The target, ADP-ribosyl cyclase/cyclic ADP-ribose hydrolase from fabids, offers a binder two kinds of surface at once. The middle of the site is greasy, built from strands and a helix rich in phenylalanine, leucine, isoleucine and valine. Around it lie lysines, an arginine and an aspartate, which reward a partner of opposite charge and penalize one of like charge. A binder must fill the first surface without neglecting the second. The structures and binding effects described here were all computed, not measured; they are plausible, but they remain predictions.

Target sequence: MATKTFSSSSSSSRKYDVFLSFRGDDTRLSFTDHLYKSLSDKGIYTFRDDKKLEKGKDVAPELLKAIEESRFAIVIFSKDYASSTWCLVELANIVECKKELGLIVLPVFYHVEVEDVKERTWEFGKAFSKHYKTDSEDDMRKVKEWREALTEVASSIEG

Starting binder, a minibinder of 88 residues: MEKIYTAEEVEEIINNPNMSEEEKLEILLEAAKEDRLTDEGLEKAIEIVKEELKKFFANFPSNGKKAKIVMLELGLELEKKMEERKKQ

Here is the predicted structure of the unmutated complex.
């Protein structure tokens, strides 16, 4: 269920300056770790979800709440980002918060091309293709939602 | 400093060919922190910085790593000031 629009009557600020969305296997020990440290060194309060390596787990409600409580989201697209249901659920919620709450989304294309993310082609498309199973109408809706979120975020840098 | 920046003056800073990117960021960040932007200046600065941030972060790897972080710091300060004005 979509979260209602929030008006901050009792809390005057969002908890996080930045939310990092990333595929840990692709980027944790290099780009993401360096970025996180750079942000922290400047006192930029950053949420980094280190739990995505756990297989089969549902996205925790605390994670989704952190997205809602962030001013910026940095989304690090890497070759296997789209193979992760966790990342795609995060991305869909990030796009929801962009539209409903004004979350500012900053995509990074880490060794992937913008068009590959936008159109789901080449290695990025192969990673996404595992979700094309036709199990149920709910699964098809989720896949459609994820496609739209990828296109929305990748297209945002054009203009 | 008593200089309060209008939307036109924000644009003049951003489009100034005689200023480095670092100089532009420092002037705008100082103005934001000291609350020295008119309502229209703040709105203009937010608009421009959001679009520039998307370009900066999309371009990987970036030679302007320090500039990315300073630009993000500016964007955060501007958003906080906008929120403060909306509560008034």
């Amino acid at each position: 269920m979509a979260t209602k629009t929030f008006s901050s009557s009792s809390s005057s600020s969002r908890k996080y300056d930045v939310f990092l969305s990333f595929r840990g296997d692709d980027t944790r020990l290099s780009f993401t770790d360096h970025l996180y440290k750079s942000l922290s060194d400047k006192g930029i309060y950053t949420f980094r979800d280190d739990k995505k390596l756990e297989k089969g787990k549902d996205v925790a409600p605390e994670l989704l709440k952190a997205i809602e409580e962030s001013r910026f989201a940095i989304v690090i697209f890497s070759k296997d980002y789209a193979s992760s249901t966790w990342c795609l659920v995060e991305l869909a919620n990030i796009v929801e918060c962009k539209k409903e709450l004004g979350l500012i989304v900053l995509p990074v294309f880490y060794h992937v091309e913008v068009e590959d993310v936008k159109e789901r082609t080449w290695e990025f498309g192969k990673a996404f293709s595992k979700h094309y199973k036709t199990d149920s109408e709910d699964d098809m809706r989720k896949v459609k939602e994820w496609r739209e979120a990828l296109t929305e975020v990748a297209s945002s840098i054009e203009g | 400093m008593e200089k309060i920046y209008t939307a036109e003056e924000v644009e003049e800073i951003i489009n100034n060919p005689n200023m480095s990117e670092e100089e532009k960021l420092e002037i705008l960040l100082e103005a934001a922190k000291e609350d020295r932007l008119t309502d229209e200046g703040l709105e203009k600065a937010i608009e421009i910085v959001k679009e520039e941030l998307k370009k900066f972060f999309a371009n990987f790897p970036s030679n302007g790593k320090k500039a990315k972080i300073v630009m993000l710091e500016l964007g955060l300060e501007l958003e906080k000031k906008m929120e403060e004005r909306k509560k008034q």

Two binder helices, the third and fourth, made the modelled contact. On helix 3, Leu53 and Phe57 lay against the target's Phe72, Ile74, Leu106 and Val108, Phe60 reached the target's Phe31, and the backbone of Ala58 hydrogen-bonded with that of the target's Pro107. On helix 4, Ile69, Leu72 and Leu76 supplied more greasy contact, while Glu73, Lys80 and Glu83 formed salt bridges with the target's Lys42, Asp17 and Arg71.

Each round below mutated the running best, which changed only when a variant surpassed it.

**Round 1: positions 50 and 76**

The mutations were lysine 50 to methionine, on helix 3, and leucine 76 to alanine, on helix 4. Together they were predicted to impair binding severely, and the starting design remained the running best. Lys50 had packed on the target's Ile104, and Leu76 on Asp17, Ile44, Arg71 and Phe72. The variant's binding pose was too uncertain to read new contacts from. Alanine's small side chain probably gave up much of the packing at 76, though the share due to methionine 50 is unknown.

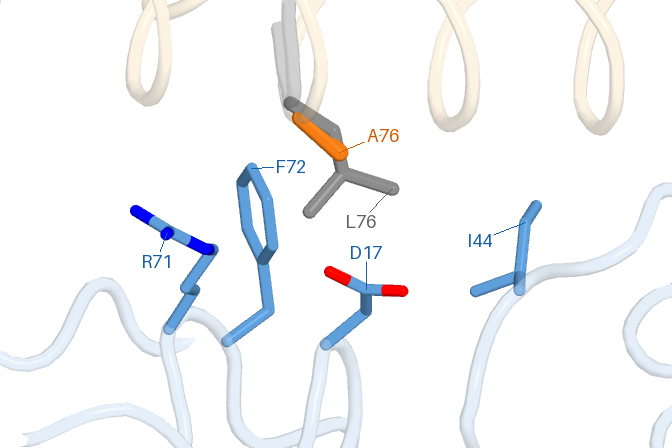
Leucine 76 to alanine, with the old side chain in gray, the new one in orange and the target's Asp17, Ile44, Arg71 and Phe72 in blue. Only one of the repeated predictions is pictured each time, with dashes for its possible hydrogen bonds; some don't hold up in repeat predictions, and the text doesn't count them.

**Round 2: positions 54, 72, 73 and 79**

Four mutations came together: lysine 54 to phenylalanine, leucine 72 to methionine, glutamate 73 to aspartate and glutamate 79 to methionine. Predicted affinity fell, so the running best stood. Phe54 gained contact with the target's Pro107, Ser155 and Ser156, Met72 added Ile44 to Phe72, and Met79 touched Arg71, Phe72 and Ile104. Against these gains, the salt bridges from residue 73 to the target's Lys42 and from Lys80 to its Asp17 disappeared. Aspartate's shorter side chain may explain the first loss, but the four effects cannot be separated.

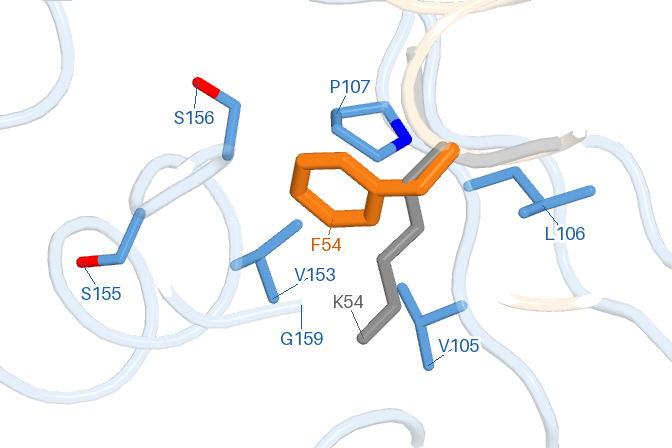
Lysine 54 to phenylalanine, near the target's Val105, Leu106, Pro107, Val153, Ser155, Ser156 and Gly159.

**Round 3: positions 65 and 80**

Lysine 65 to arginine, in a loop, was paired with lysine 80 to arginine, on helix 4. Predicted affinity was essentially unchanged, and the running best was kept. Residue 65 had only grazed the target's His34 and Ser38, and as arginine it made no steady contact. Arg80 kept the salt bridge with the target's Asp17 but placed its charge near the like-charged Arg71. Both mutations conserved positive charge, which probably explains the small effect.

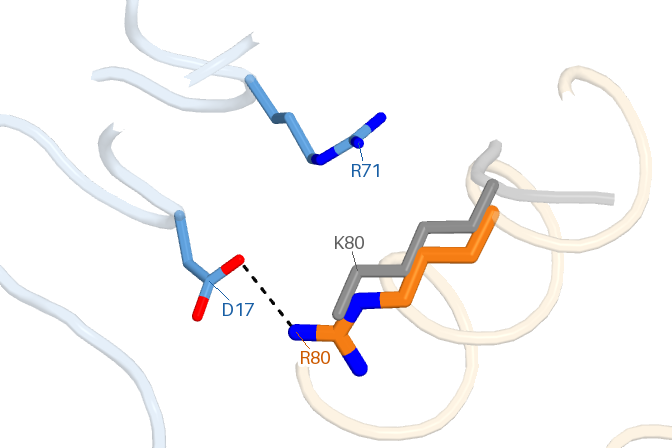
Lysine 80 to arginine, beside the target's Asp17 and Arg71.

**Round 4: positions 57 and 73**

Phenylalanine 57 to tyrosine was combined with glutamate 73 to arginine. The pair was predicted neither to improve nor to impair binding noticeably, and it was not carried forward. Tyr57 touched the same target residues as before: Ile74, Leu106 and Val108. Arg73 lost the salt bridge with the target's Lys42, but its side chain hydrogen-bonded to that residue's backbone and packed on Ile44. These new contacts may have offset the lost charge pairing.

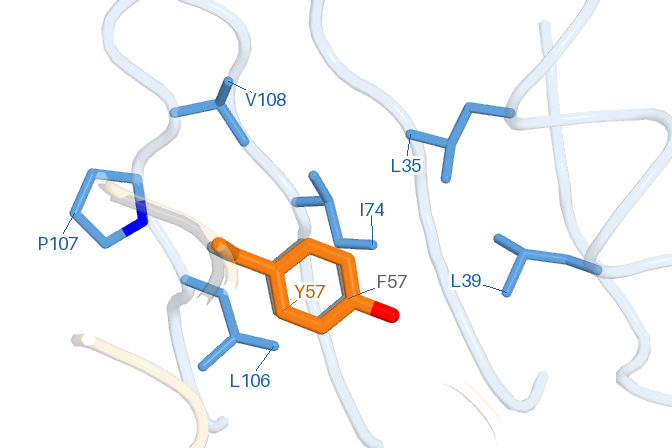
Phenylalanine 57 to tyrosine, among the target's Leu35, Leu39, Ile74, Leu106, Pro107 and Val108.

**Round 5: position 73 alone**

Here glutamate 73 to leucine stood by itself. Predicted affinity held level, leaving the running best in place. Leucine cannot form a salt bridge, so the one with the target's Lys42 was gone, but it packed on Lys42 and Ile44 instead. Greasy contact apparently made up for the missing charge pair.

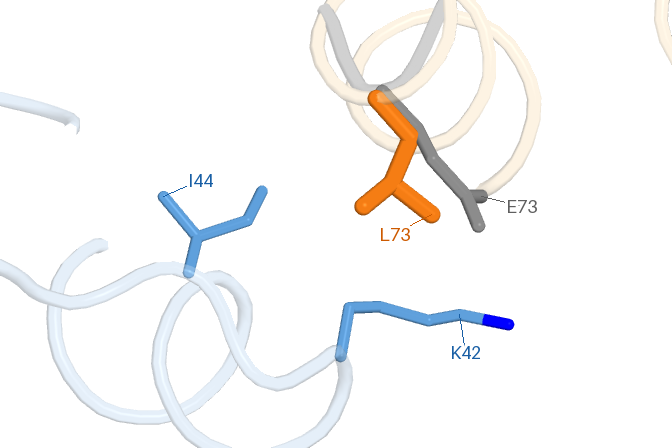
Glutamate 73 to leucine, beside the target's Lys42 and Ile44.

**Round 6: position 76 alone**

The single mutation was leucine 76 to isoleucine. It was predicted to improve binding clearly, and the variant became the running best. Ile76 still packed on the target's Asp17, Ile44 and Phe72, though no longer on Arg71, while the neighboring Glu79 gained contact with Phe72. Isoleucine is as greasy as leucine but branches closer to the backbone, a shape that may suit this pocket better.

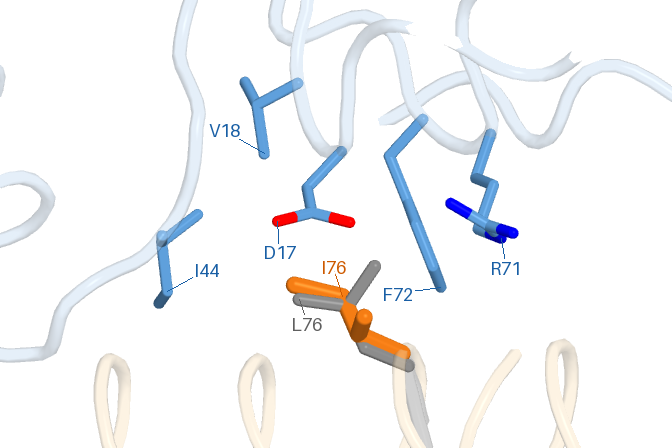
Leucine 76 to isoleucine, near the target's Asp17, Val18, Ile44, Arg71 and Phe72.

**Round 7: positions 60 and 69**

Phenylalanine 60 to tyrosine, on helix 3, joined isoleucine 69 to leucine, on helix 4. Predicted affinity rose plainly, and both mutations were carried forward. Tyr60 packed on the target's Leu35 as well as Phe31. Leu69 added Leu39 to its contacts with Ser38 and Lys42, and the binder's Leu72 reached Ile44. The salt bridge between Lys80 and the target's Asp17 was lost. The broader greasy contact plausibly outweighed it, but this round alone does not divide the credit.

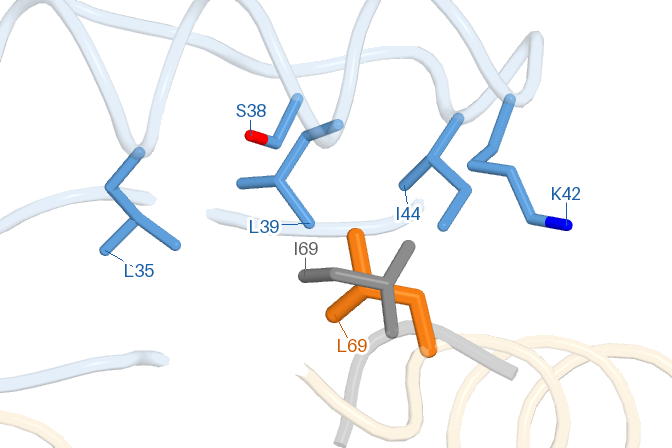
Isoleucine 69 to leucine, near the target's Leu35, Ser38, Leu39, Lys42 and Ile44.

**Round 8: positions 61 and 79**

Next came proline 61 to leucine and glutamate 79 to histidine. Predicted affinity stayed about where it was, and so did the running best. Leu61 kept the target's Phe31 and added Tyr110 and His111. His79 gave up Phe72, kept Ile104, and formed a hydrogen bond to Arg71. More contact did not bring a better prediction, and the contacts do not show why.

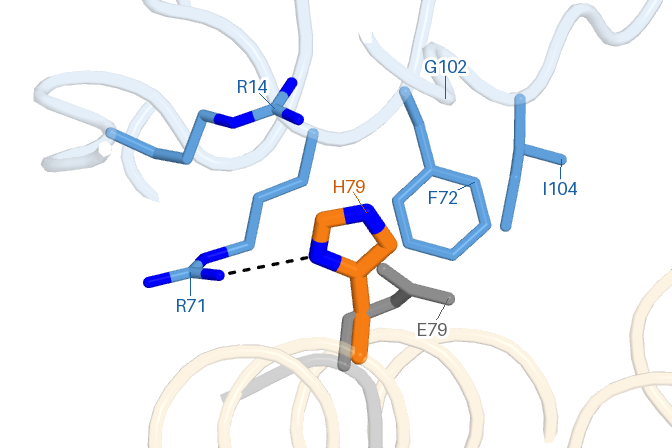
Glutamate 79 to histidine, near the target's Arg14, Arg71, Phe72, Gly102 and Ile104.

**Round 9: positions 53 and 73**

Leucine 53 to methionine was tried with glutamate 73 to proline. The combination was predicted to impair binding, and the running best survived. Met53 packed on the same target residues, Phe72 and Leu106. Pro73 lost the salt bridge and only brushed the target's Lys42. Since leucine 73 had managed without that salt bridge, proline's tendency to disrupt helices is a likelier cause, though methionine 53 may have contributed.

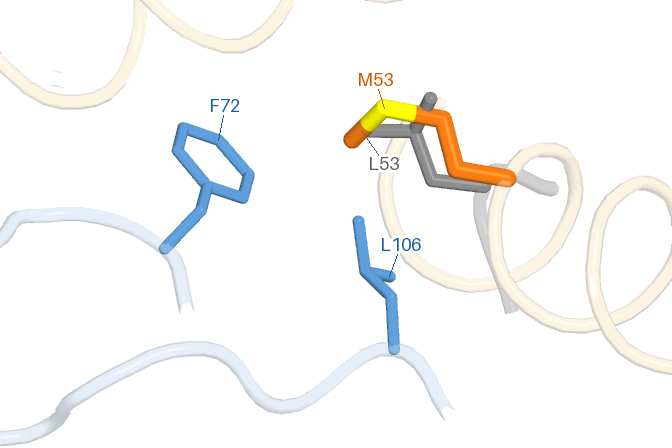
Leucine 53 to methionine, against the target's Phe72 and Leu106.

**Round 10: position 60 alone**

Tyrosine 60 to phenylalanine restored the original residue while leaving leucine 69 in place. Predicted affinity fell, so tyrosine stayed. Phe60 kept the target's Phe31 and Leu35 and even gained Val108, and the salt bridge from Lys80 to Asp17 returned. The contacts therefore do not explain the loss. The two side chains differ only in tyrosine's hydroxyl, which seems to help here in a way the contacts leave unseen.

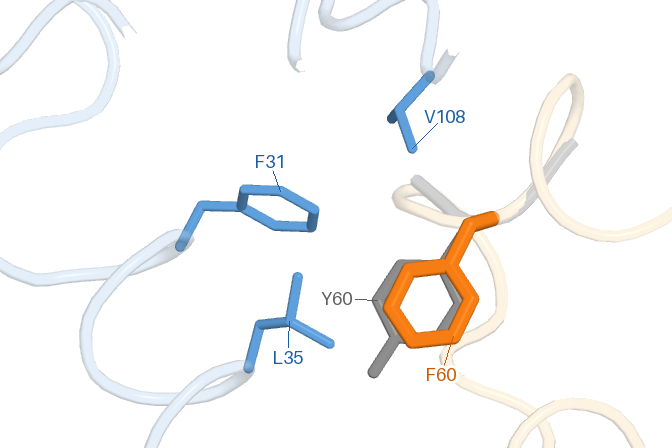
Tyrosine 60 to phenylalanine, near the target's Phe31, Leu35 and Val108.

**Round 11: positions 61, 69, 76 and 80**

The mutations were proline 61 to alanine, leucine 69 to asparagine, isoleucine 76 to arginine and lysine 80 to arginine. Binding was predicted to be far weaker, and none was kept. No trustworthy pose emerged, so the new contacts are unknown. Asparagine 69 and arginine 76 put polar groups where greasy side chains had packed, a likely cause of the damage, although the four mutations were not tested apart.

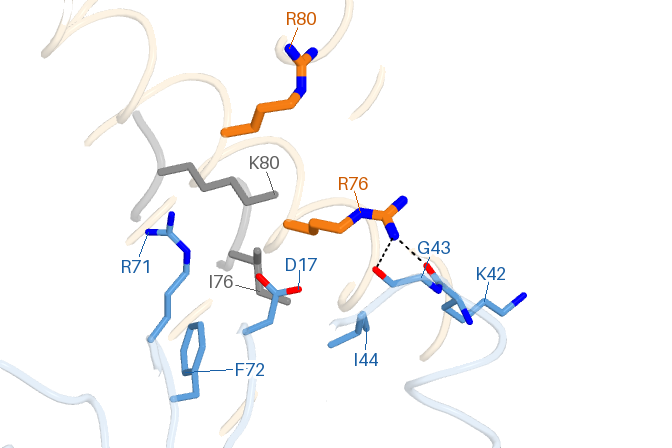
Isoleucine 76 to arginine and lysine 80 to arginine, near the target's Asp17, Lys42, Gly43, Ile44, Arg71 and Phe72.

**Round 12: positions 51, 54, 61 and 79**

This round combined glutamate 51 to threonine, lysine 54 to phenylalanine, proline 61 to leucine and glutamate 79 to serine. It was predicted to impair binding, and the running best was unchanged. Phe54 packed on the target's Pro107, Ser155, Ser156 and Ile157, and Leu61 again reached Tyr110 and His111. Ser79 hydrogen-bonded to Arg71 but lost Phe72 and Ile104, while Ala58 lost its packing on Ile157. Serine's small size may account for part of the loss; the rest cannot be assigned.

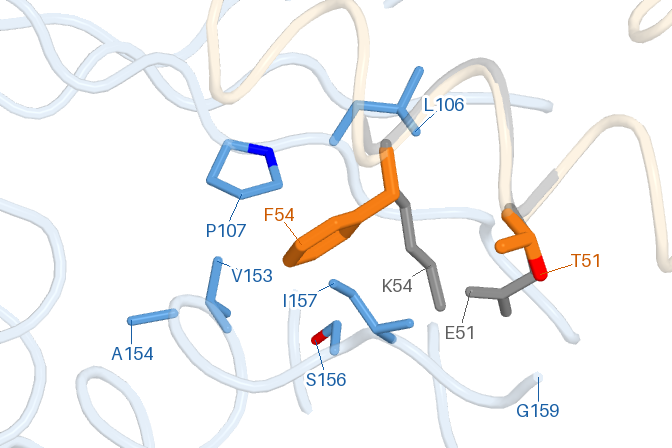
Lysine 54 to phenylalanine and glutamate 51 to threonine, near the target's Leu106, Pro107, Val153, Ala154, Ser156, Ile157 and Gly159.

**Round 13: positions 54, 57, 61 and 76**

Lysine 54 to histidine, phenylalanine 57 to valine, proline 61 to tyrosine and isoleucine 76 to asparagine were made together. Predicted affinity dropped sharply, and the running best held. Again the pose was too uncertain to interpret. Valine is smaller than the phenylalanine that had packed on the target's Ile74, Leu106 and Val108, and asparagine is polar where isoleucine was greasy; either change could have weakened the core.

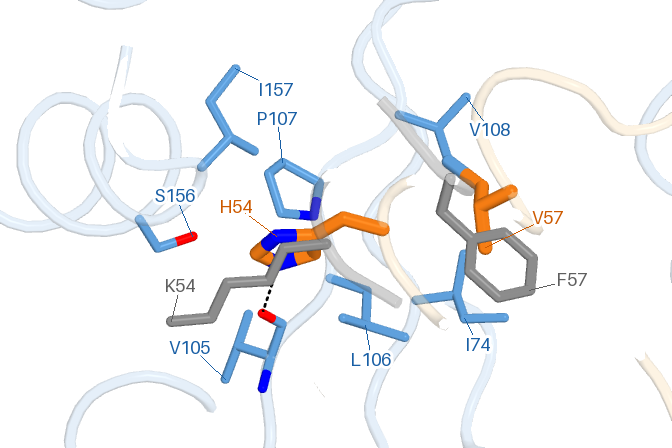
Phenylalanine 57 to valine and lysine 54 to histidine, near the target's Ile74, Val105, Leu106, Pro107, Val108, Ser156 and Ile157.

**Round 14: positions 51, 58, 60 and 69**

The set was glutamate 51 to glycine, alanine 58 to methionine, tyrosine 60 to threonine and leucine 69 to isoleucine. It was predicted to impair binding badly, and was set aside. Met58 still packed on the target's Phe109 and Ile157, but the backbone hydrogen bond with Pro107 vanished. Thr60 lost steady contact altogether, and Ile69 lost Leu39. Threonine is probably too small to replace tyrosine's packing, though the blame may be shared.

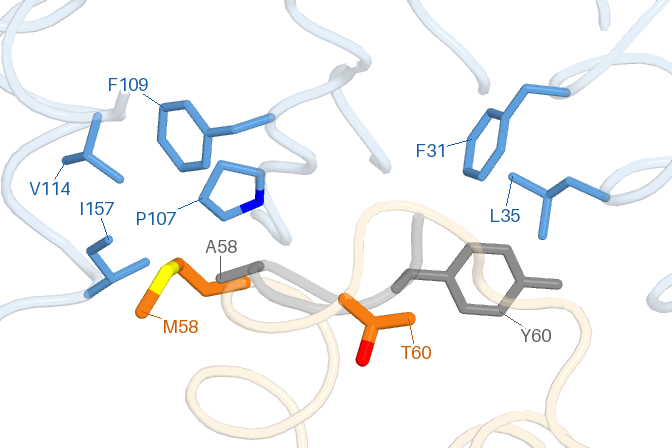
Alanine 58 to methionine and tyrosine 60 to threonine, near the target's Phe31, Leu35, Pro107, Phe109, Val114 and Ile157.

**Round 15: positions 66, 70, 73 and 79**

Four helix 4 mutations were combined: lysine 66 to glutamate, valine 70 to threonine, glutamate 73 to glutamine and glutamate 79 to aspartate. Predicted affinity rose clearly, and the variant became the running best. Glu66 formed a salt bridge with the target's Lys42, where Lys66 had made no steady contact. The Gln73 side chain exchanged its predecessor's salt bridge for a hydrogen bond to Lys42's backbone and packed on Ile44. Asp79 paired with Arg71, giving up Phe72 and Ile104, while Thr70 still barely met Lys42. Better charge matching is a reasonable explanation, but no single mutation can claim the gain.

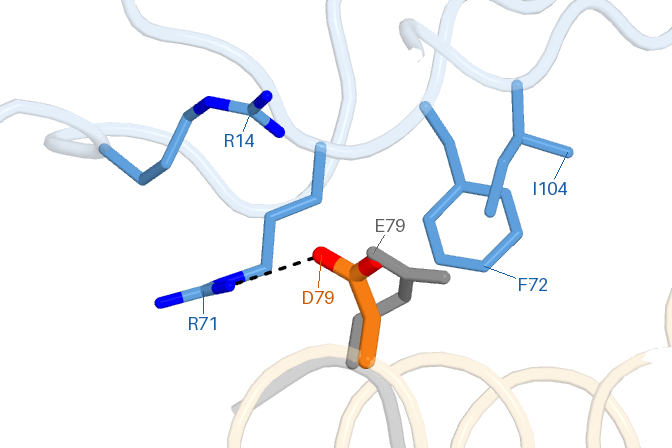
Glutamate 79 to aspartate, near the target's Arg14, Arg71, Phe72 and Ile104.

**The best design**

The last variant was the best overall, with predicted binding far stronger than the starting design's.

Final binder sequence: MEKIYTAEEVEEIINNPNMSEEEKLEILLEAAKEDRLTDEGLEKAIEIVKEELKKFFANYPSNGKEAKLTMLQLGIELDKKMEERKKQ

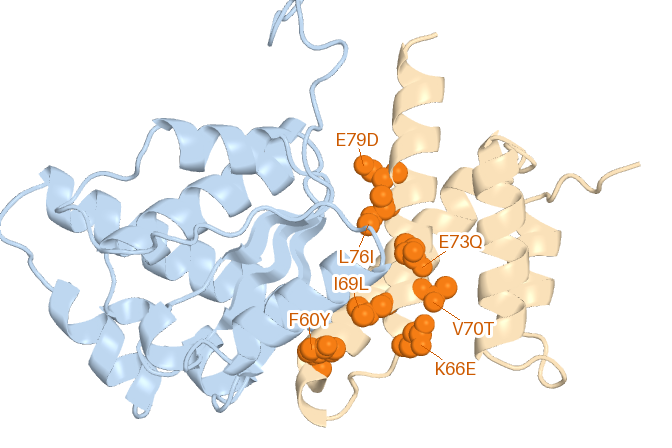
The whole final complex, with the target in pale blue, the binder in pale orange and the side chains that differ from the start as orange spheres.

**What this target wants from a binder**

The predictions favor a greasy core on two helices. Leu53 and Phe57 cover the target's central strands, and Leu69, Leu72 and Ile76 extend the contact on helix 4. Position 76 has the clearest preference: isoleucine surpassed leucine on its own, while alanine, arginine and asparagine all appeared in variants that fared far worse, though never alone. At position 60, tyrosine is favored over phenylalanine, and threonine looks too small. Ala58 is best left alone, since its backbone hydrogen bond vanished in the one variant that changed it.

Around the core, charge should answer charge. Acidic side chains at 66, 79 and 83 suit the target's Lys42 and Arg71, although the benefit at 66 and 79 was seen only in combination. Position 73 is forgiving: leucine did as well as glutamate, and glutamine belongs to the best design, but proline is a poor risk in a helix. Polar replacements in the core are best avoided, as is assuming that extra contact means better binding: phenylalanine 54 gained contacts in both variants that carried it, and both were predicted to bind less well.